Q: What surface of the target does the binder cover?

A: The target is a DNA-binding MarR family transcriptional regulator from the Terrabacteria group. The binder, a nanobody, covers a greasy helical patch and the charged loop beside it. All structures and binding effects here are computed, not measured in a laboratory.

Q: The target sequence is: MDRTDKEEFIFGSILLLSNKLQIMGDRILPDLTLKQWFLLLVISKMDADEKSVNTISSFIGSTRQNVKKMLIHLESKGFILIHKSQKDSRALNVELTKKSYQYFIDNANNAAQRVNSLFSDFSDKEIDTVKDFLEKFHGCVETYNGEDISNE

The starting nanobody, numbered sequentially along its chain, is: QVQLVESGGGSVQAGGSLRLSCAASGYTSSIDAMAWFRQAPGKGDERVAVILNLFGLTNYADSVKGRFTISQDNAKNTVYLQMNSLKPEDTALYYCASRDSKYETNKKTNWGQGTQVTVSS

A model of the two together, with the target as the first chain:
Amino acid sequence: MDRTDKEEFIFGSILLLSNKLQIMGDRILPDLTLKQWFLLLVISKMDADEKSVNTISSFIGSTRQNVKKMLIHLESKGFILIHKSQKDSRALNVELTKKSYQYFIDNANNAAQRVNSLFSDFSDKEIDTVKDFLEKFHGCVETYNGEDISNE
Amino acid sequence: QVQLVESGGGSVQAGGSLRLSCAASGYTSSIDAMAWFRQAPGKGDERVAVILNLFGLTNYADSVKGRFTISQDNAKNTVYLQMNSLKPEDTALYYCASRDSKYETNKKTNWGQGTQVTVSS
């Protein structure tokens, strides 16, 4: 394989594995899909004054409409509370409920054990190398998207 | 006792680059997020960049998008701000902030004292 073939393999494998990991995560997590769990994790890390649909959308790289749909579903399950601003009917504020924090506590060890078993055949050096690669690649993708906007 | 110490500020000409560092110490729990703020003379605080302790997810103010990059080194508990293509309007006191994590509703925000960045035309 030449370098271009390897680069294309990496690109395609990330897309394919994202789908397969989503199916796996949906089976493992009680009451939530993997995407719903990830959305709650992102919200849990944000400052209170940042928990708007626009900011959440920016962090996860999803459309505002898609994020809003997921948030409404999470509210129906009791994981979040959604509030509208009286001064701006388009502004949505999100709060995690006690159910969400309890969910993180109840499922932290099981999730960690499942991830650990996926990687049990890899050396620490392989893990470090891939982690560093993914960090750099994420930055390259962000820069590429920013350059297109700035250069246009 | 949580302490945040910034470094890397200074004076540069327009179009130049600087790299700021923020070292965090004294945490008893994990950190949820780290951020860079700036305060220009006569202006309010602006949150210029945020990095979550979740796969390195980032968010930037529109005024710096494409020019500034936030990153972190978890082994050293340090967050960085790479500032490229600096403009005179980037002149400000830059300071970092962090939020503690314990999967609780009551999260504490910690603030650094700041490092001055001056960009001359």

Which residues meet?

A: The binder's CDR2 lies against target F38, L41, V42 and F59. Binder D32, R99 and framework R47 form salt bridges with target K45, D47 and D49/E50, respectively.

Q: Does predicted binding rise after L57Y/T58W?

A: No, it falls sharply, and no reliable pose emerges. In CDR2, L57 rests on target F38 and T58 grazes target F59. Two bulky rings may crowd this patch, though neither can be blamed alone.

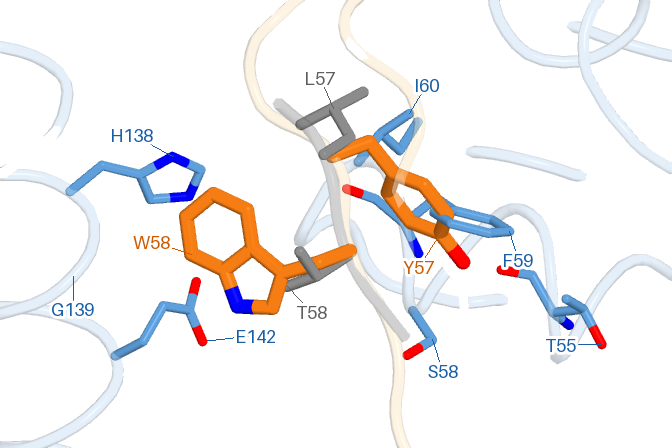
L57Y/T58W overlaid on the earlier pose near target S58, F59 and H138, with old side chains gray, new ones orange and target residues blue. Each close-up shows one of several predicted models, with close polar atoms joined by dashes; some don't hold up in repeat predictions, and the text doesn't count them.

Q: Could F55N/G56T boost modelled binding?

A: No, it is predicted to reduce it greatly, leaving no trustworthy pose. Asparagine removes the CDR2 ring lying against target F38, while threonine restricts the backbone at a glycine that skims target H138. Either could matter.

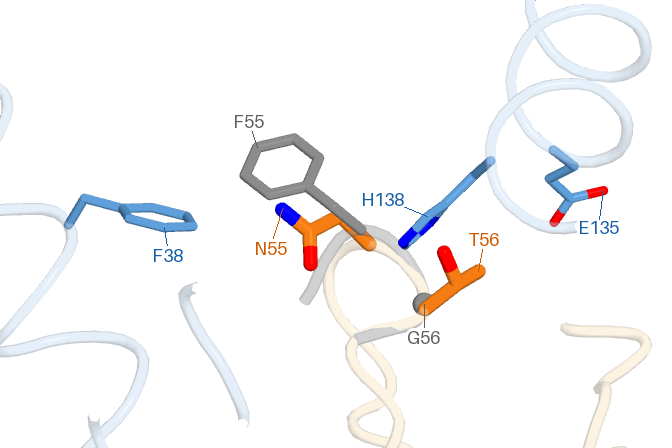
F55N/G56T overlaid on the earlier pose near target F38, E135 and H138.

Q: Is G56R/S101G expected to improve or spoil binding?

A: It is predicted to improve it, and becomes the current lead. R56 reaches target E135 and forms a salt bridge, despite the like charge of target K131 nearby. In CDR3, G101 gives up only a faint touch on target K45. The new bridge is the likelier cause, though the substitutions are not separated.

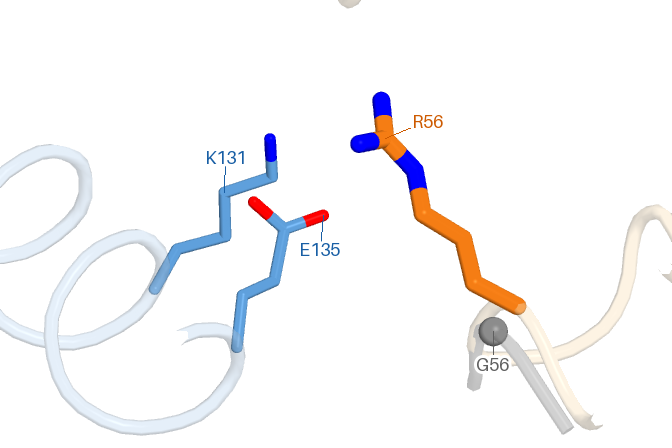
G56R with target K131 and E135.

Q: Is computed binding increased, decreased or unchanged by D32E/K108Y?

A: Increased, in the prediction, so both substitutions are carried forward. In CDR1, the longer E32 keeps the salt bridge to target K45. In CDR3, K108 has no steady partner, whereas Y108 lies against target D47 and hydrogen-bonds to it.

The pose also shifts. Binder L57 gains contact with target V42, N106 with target A48, and R99 with the target's K45 backbone. Binder R47 loses target D49, and K107 loses its bond to target S44.

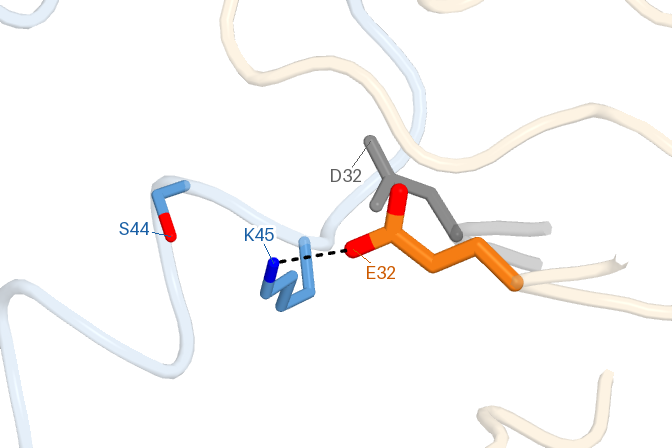
D32E with target S44 and K45.

Q: Which way does binding move with R99Y/N106S?

A: Downward: predicted binding deteriorates. In CDR3, Y99 still touches the target loop but cannot replace arginine's salt bridge to D47. The shorter S106 loses asparagine's hydrogen bond to the target's M46 backbone. Binder R47 and Y108 also lose their bonds to target D47, suggesting a loosened network.

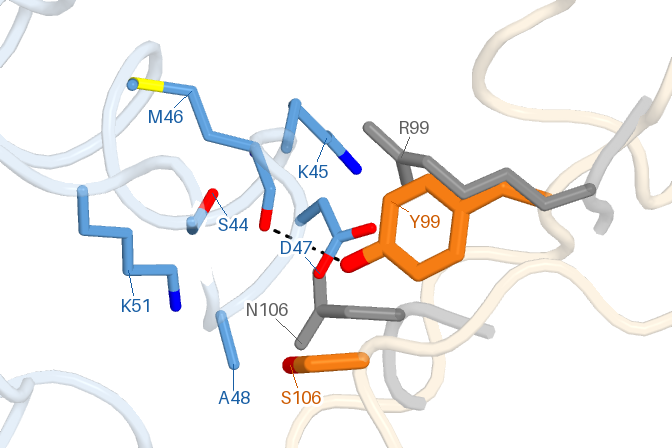
R99Y/N106S beside the target's S44 to A48 stretch.

Q: Is L57Y/R99H worth synthesizing, judging by its predicted affinity?

A: No, it is expected to bind far worse than the current lead, with no dependable pose. Tyrosine may be too large for leucine's place against target V42 and F59. Histidine, shorter than arginine and mostly neutral, is a poor partner for target D47.

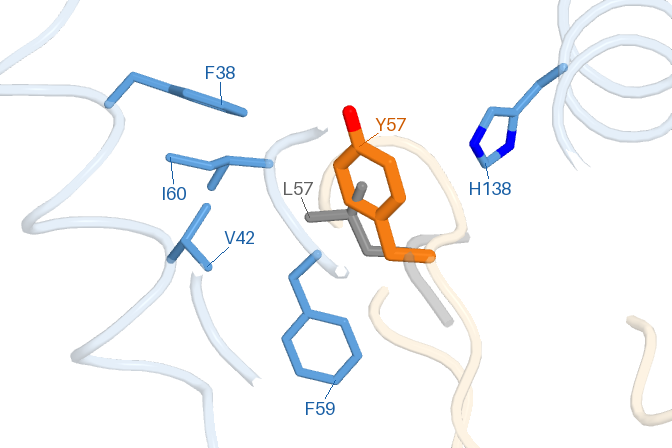
L57Y near target F38, V42 and F59.

Q: Does modelled binding rise after L52P/R99P?

A: No, it is predicted to fall steeply, and the pose is unresolved. The mutant removes a CDR2 leucine touching target K45 and F59, along with the arginine paired with target D47. Prolines may also distort both binder loops.

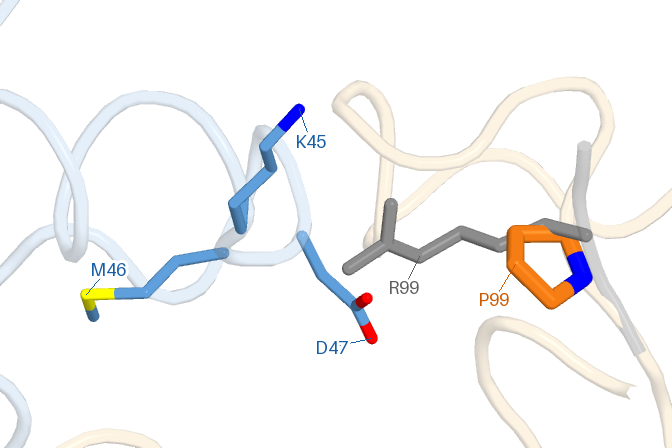
R99P overlaid on the earlier pose near target K45, M46 and D47.

Q: Could L54F/N106G strengthen predicted binding?

A: No, it is expected to stay level, and the current lead stands. In CDR2, F54 keeps leucine's contacts with target L41, V42 and K45 and adds F38. G106 loses asparagine's bond to target M46 but bonds backbone to backbone with target A48. Binder E32 loses its salt bridge, so gains and losses may cancel.

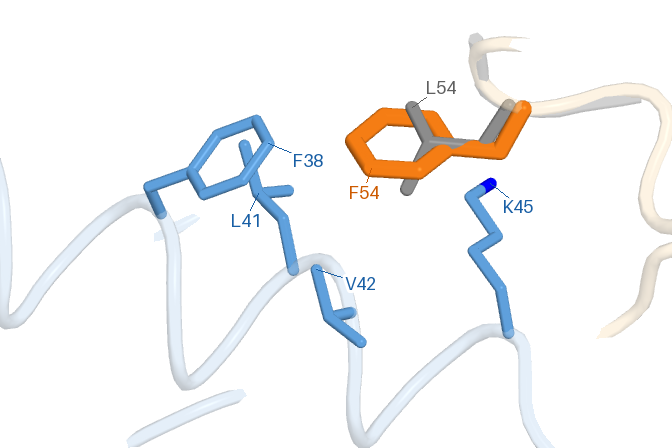
L54F with target F38, L41, V42 and K45.

Q: Does S29E/Y103D tend to help or hurt?

A: It is predicted to help, and this mutant becomes the current lead. Neither position, in CDR1 and CDR3 respectively, has a steady target contact before or after. Binder E104 now rests on target Y101, so the effect may be indirect, but the contacts do not really explain it.

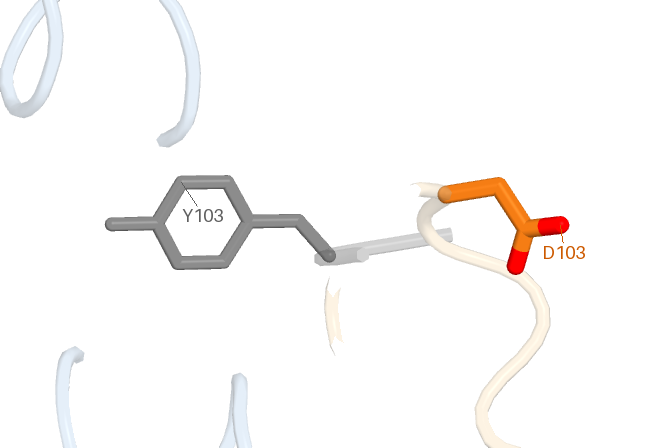
Y103D with the old binder overlaid on the new pose and no target residue close enough to draw.

Q: How would you classify binding with E32L/N106G?

A: Greatly decreased, by prediction. Leucine cannot form a salt bridge and hardly reaches target K45. In the current lead, N106 hydrogen-bonds to the backbones of target S44, M46 and A48; here glycine only brushes the loop. Binder E104 also leaves target Y101. N106G is tolerated alongside L54F in the previous lead, which casts suspicion on E32L without isolating it.

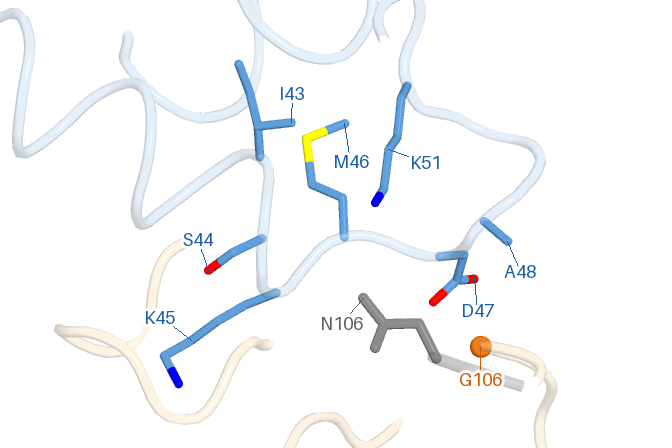
N106G beside the target's I43 to A48 stretch.

Q: What is the direction of any change with L54I/R99G?

A: Steeply downward for modelled binding. I54 keeps target L41 and K45 but loses V42, and G99 has no steady contact where arginine holds target D47. The pose shifts: binder R47 loses its bridge to target D47, and F55 its backbone hydrogen bond to target H138. A new bond from binder Y108 to target E50 apparently cannot compensate.

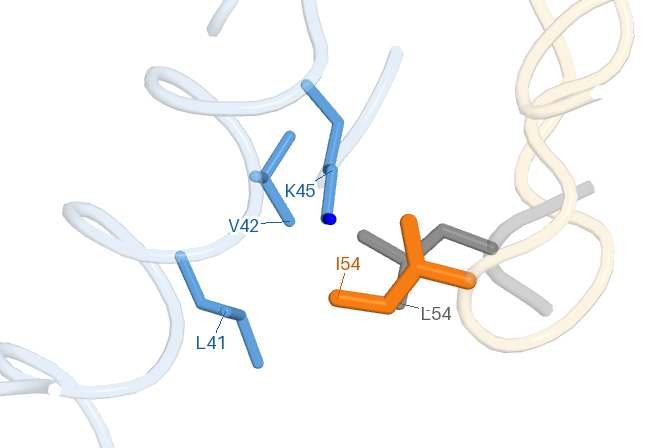
L54I with target L41, V42 and K45.

Q: Would L52F/N106S be worth making?

A: No, it is predicted to bind much worse. F52 keeps target K45 and F59 and adds M46, but S106 retains none of asparagine's hydrogen bonds. Binder R99 also stops lying snugly against target D47. The lost bonds, or crowding by the ring, may outweigh the added contact.

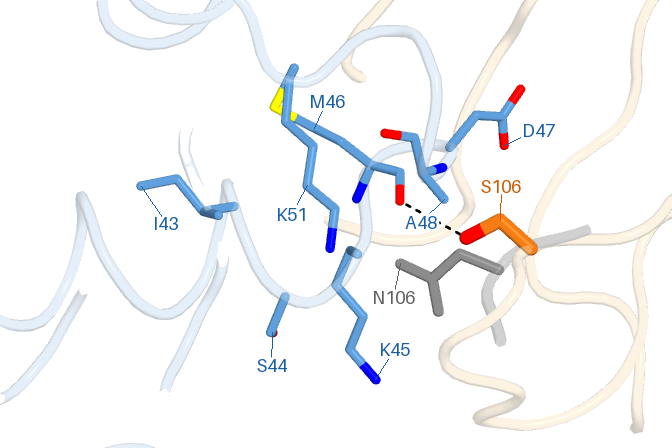
N106S beside target S44, M46, D47 and A48.

Q: Does computed binding go up after T105V/N106S?

A: No, it is expected to fall. In CDR3, V105 only grazes target A48, just as threonine does. S106 has no steady contact, and binder E104 leaves target Y101. Every mutant containing N106S fares worse, suggesting that serine poorly replaces asparagine, although it never appears alone.

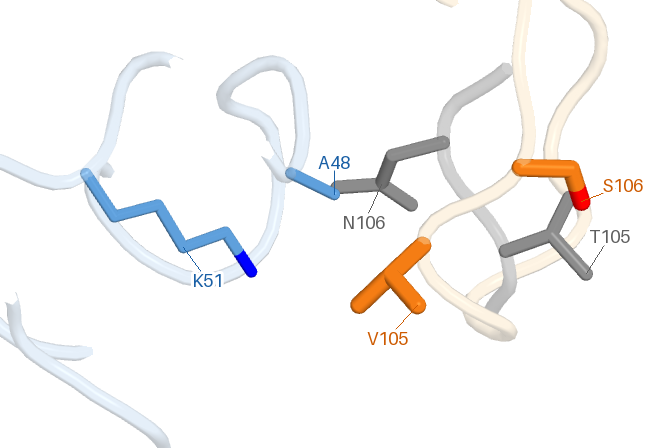
T105V/N106S near target A48 and K51, with the old binder overlaid on the new pose.

Q: Could E104L/Y108R tighten modelled binding?

A: No, it is predicted to weaken it greatly. Binder L104 keeps target Y101 and adds target F104. R108, however, finds no steady partner, giving up tyrosine's hold on target D47. Binder K107 regains its bond to target S44, but binder E32, F55 and L57 each lose a contact. Like the original lysine, arginine at 108 fails to engage the acidic loop.

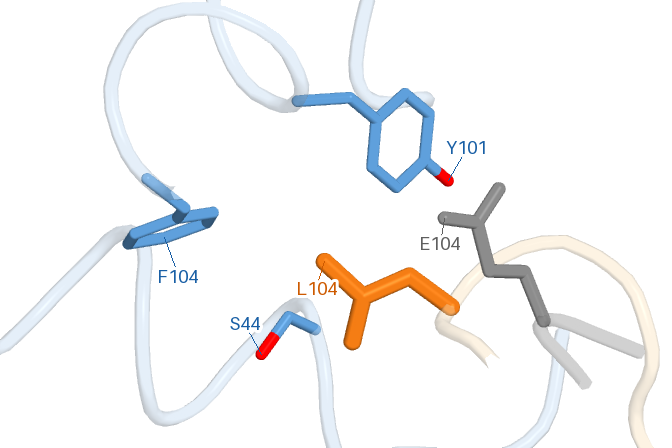
E104L with target S44, Y101 and F104.

Q: Is N106M/K107L expected to improve binding or spoil it?

A: It tends to spoil it in the predictions. M106 touches target K45 and A48, but its greasy side chain cannot reproduce the amide's hydrogen bonds. L107 loses lysine's faint touch on target A48, and binder E104 again leaves target Y101.

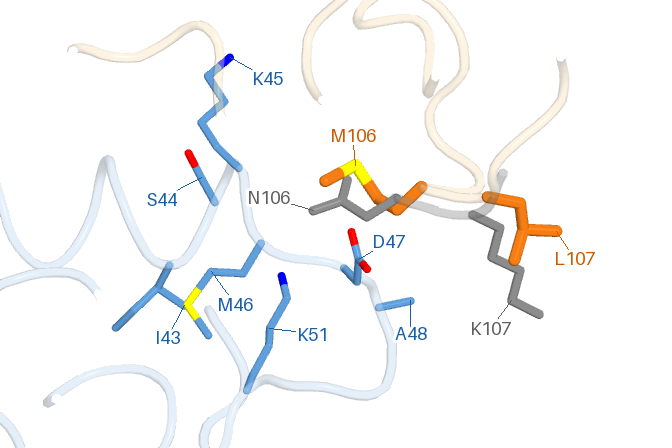
N106M/K107L beside target K45, M46 and A48.

Q: Does L54F/L57N leave predicted binding increased, decreased or unchanged?

A: Heavily decreased, as computed, with no credible pose. F54 is accommodated in an earlier mutant, so the stronger suspect is N57, which replaces a leucine against target V42 and F59 with a polar amide.

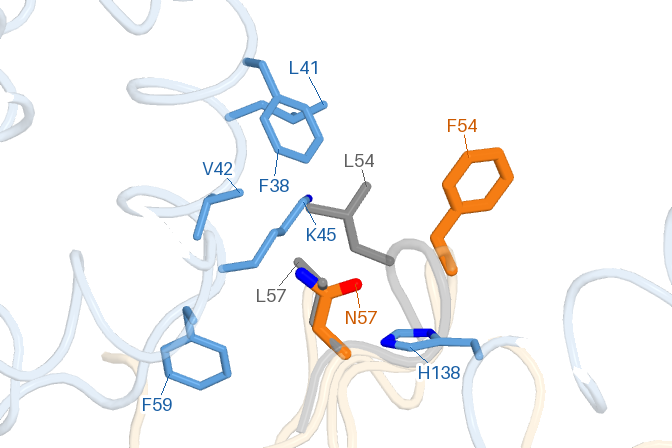
L54F/L57N overlaid on the earlier pose near target L41, V42 and F59.

Q: In which direction does E32R/E104H move binding?

A: Downward: predicted binding deteriorates badly. R32 replaces the acid paired with target K45 with a like charge and makes no steady contact. H104 loses glutamate's contact with target Y101. Binder L52, R99 and N106 also lose contacts around the target's K45 to A48 stretch, possibly following charge repulsion.

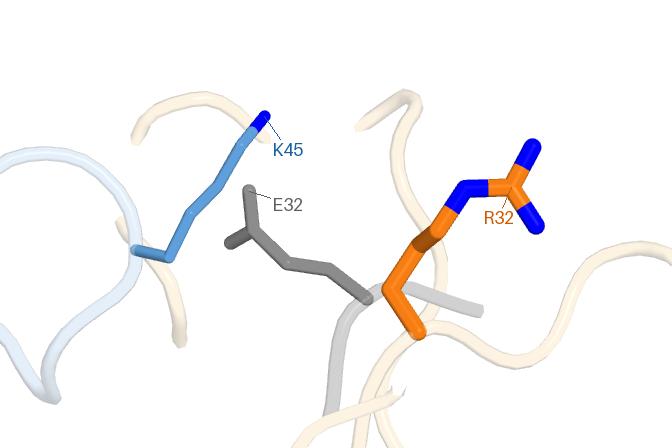
E32R with target K45.

Q: Which design comes out best overall?

A: The one carrying S29E/D32E/G56R/S101G/Y103D/K108Y. It is predicted to bind far better than the start, with moderate confidence in its interface.

Its sequence is: QVQLVESGGGSVQAGGSLRLSCAASGYTESIEAMAWFRQAPGKGDERVAVILNLFRLTNYADSVKGRFTISQDNAKNTVYLQMNSLKPEDTALYYCASRDGKDETNKYTNWGQGTQVTVSS

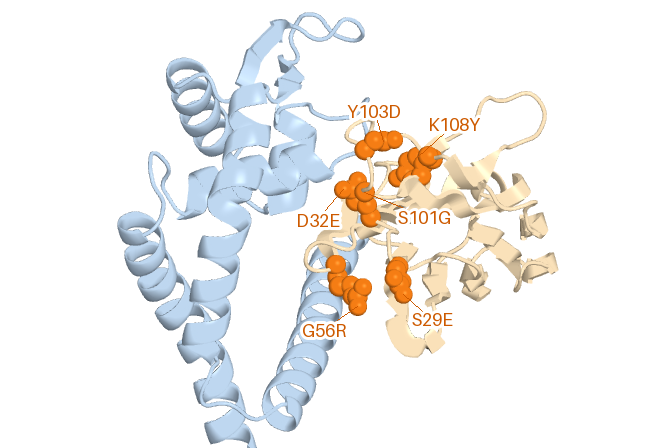
The whole final complex, with the target pale blue, the binder pale orange and side chains that differ from the start as orange spheres.

Q: What does this target want from a binder?

A: The predictions favor hydrophobic CDR2 side chains, V50, L52, L54, F55 and L57, over target F38, L41, V42 and F59. Around them they favor matched charges: an acid at binder 32 for target K45, and arginines at 56 for target E135, at 99 for target D47, and at 47 for target D47 and E50. In CDR3, they favor an amide at 106 for the target loop's backbone, tyrosine at 108 for target D47, and E104 against target Y101.

They disfavor mutants that remove the acid at 32, replace R99, or put tyrosine or asparagine at 57, serine or methionine at 106, or arginine at 108. Because the substitutions come in pairs, each single-position preference remains an inference.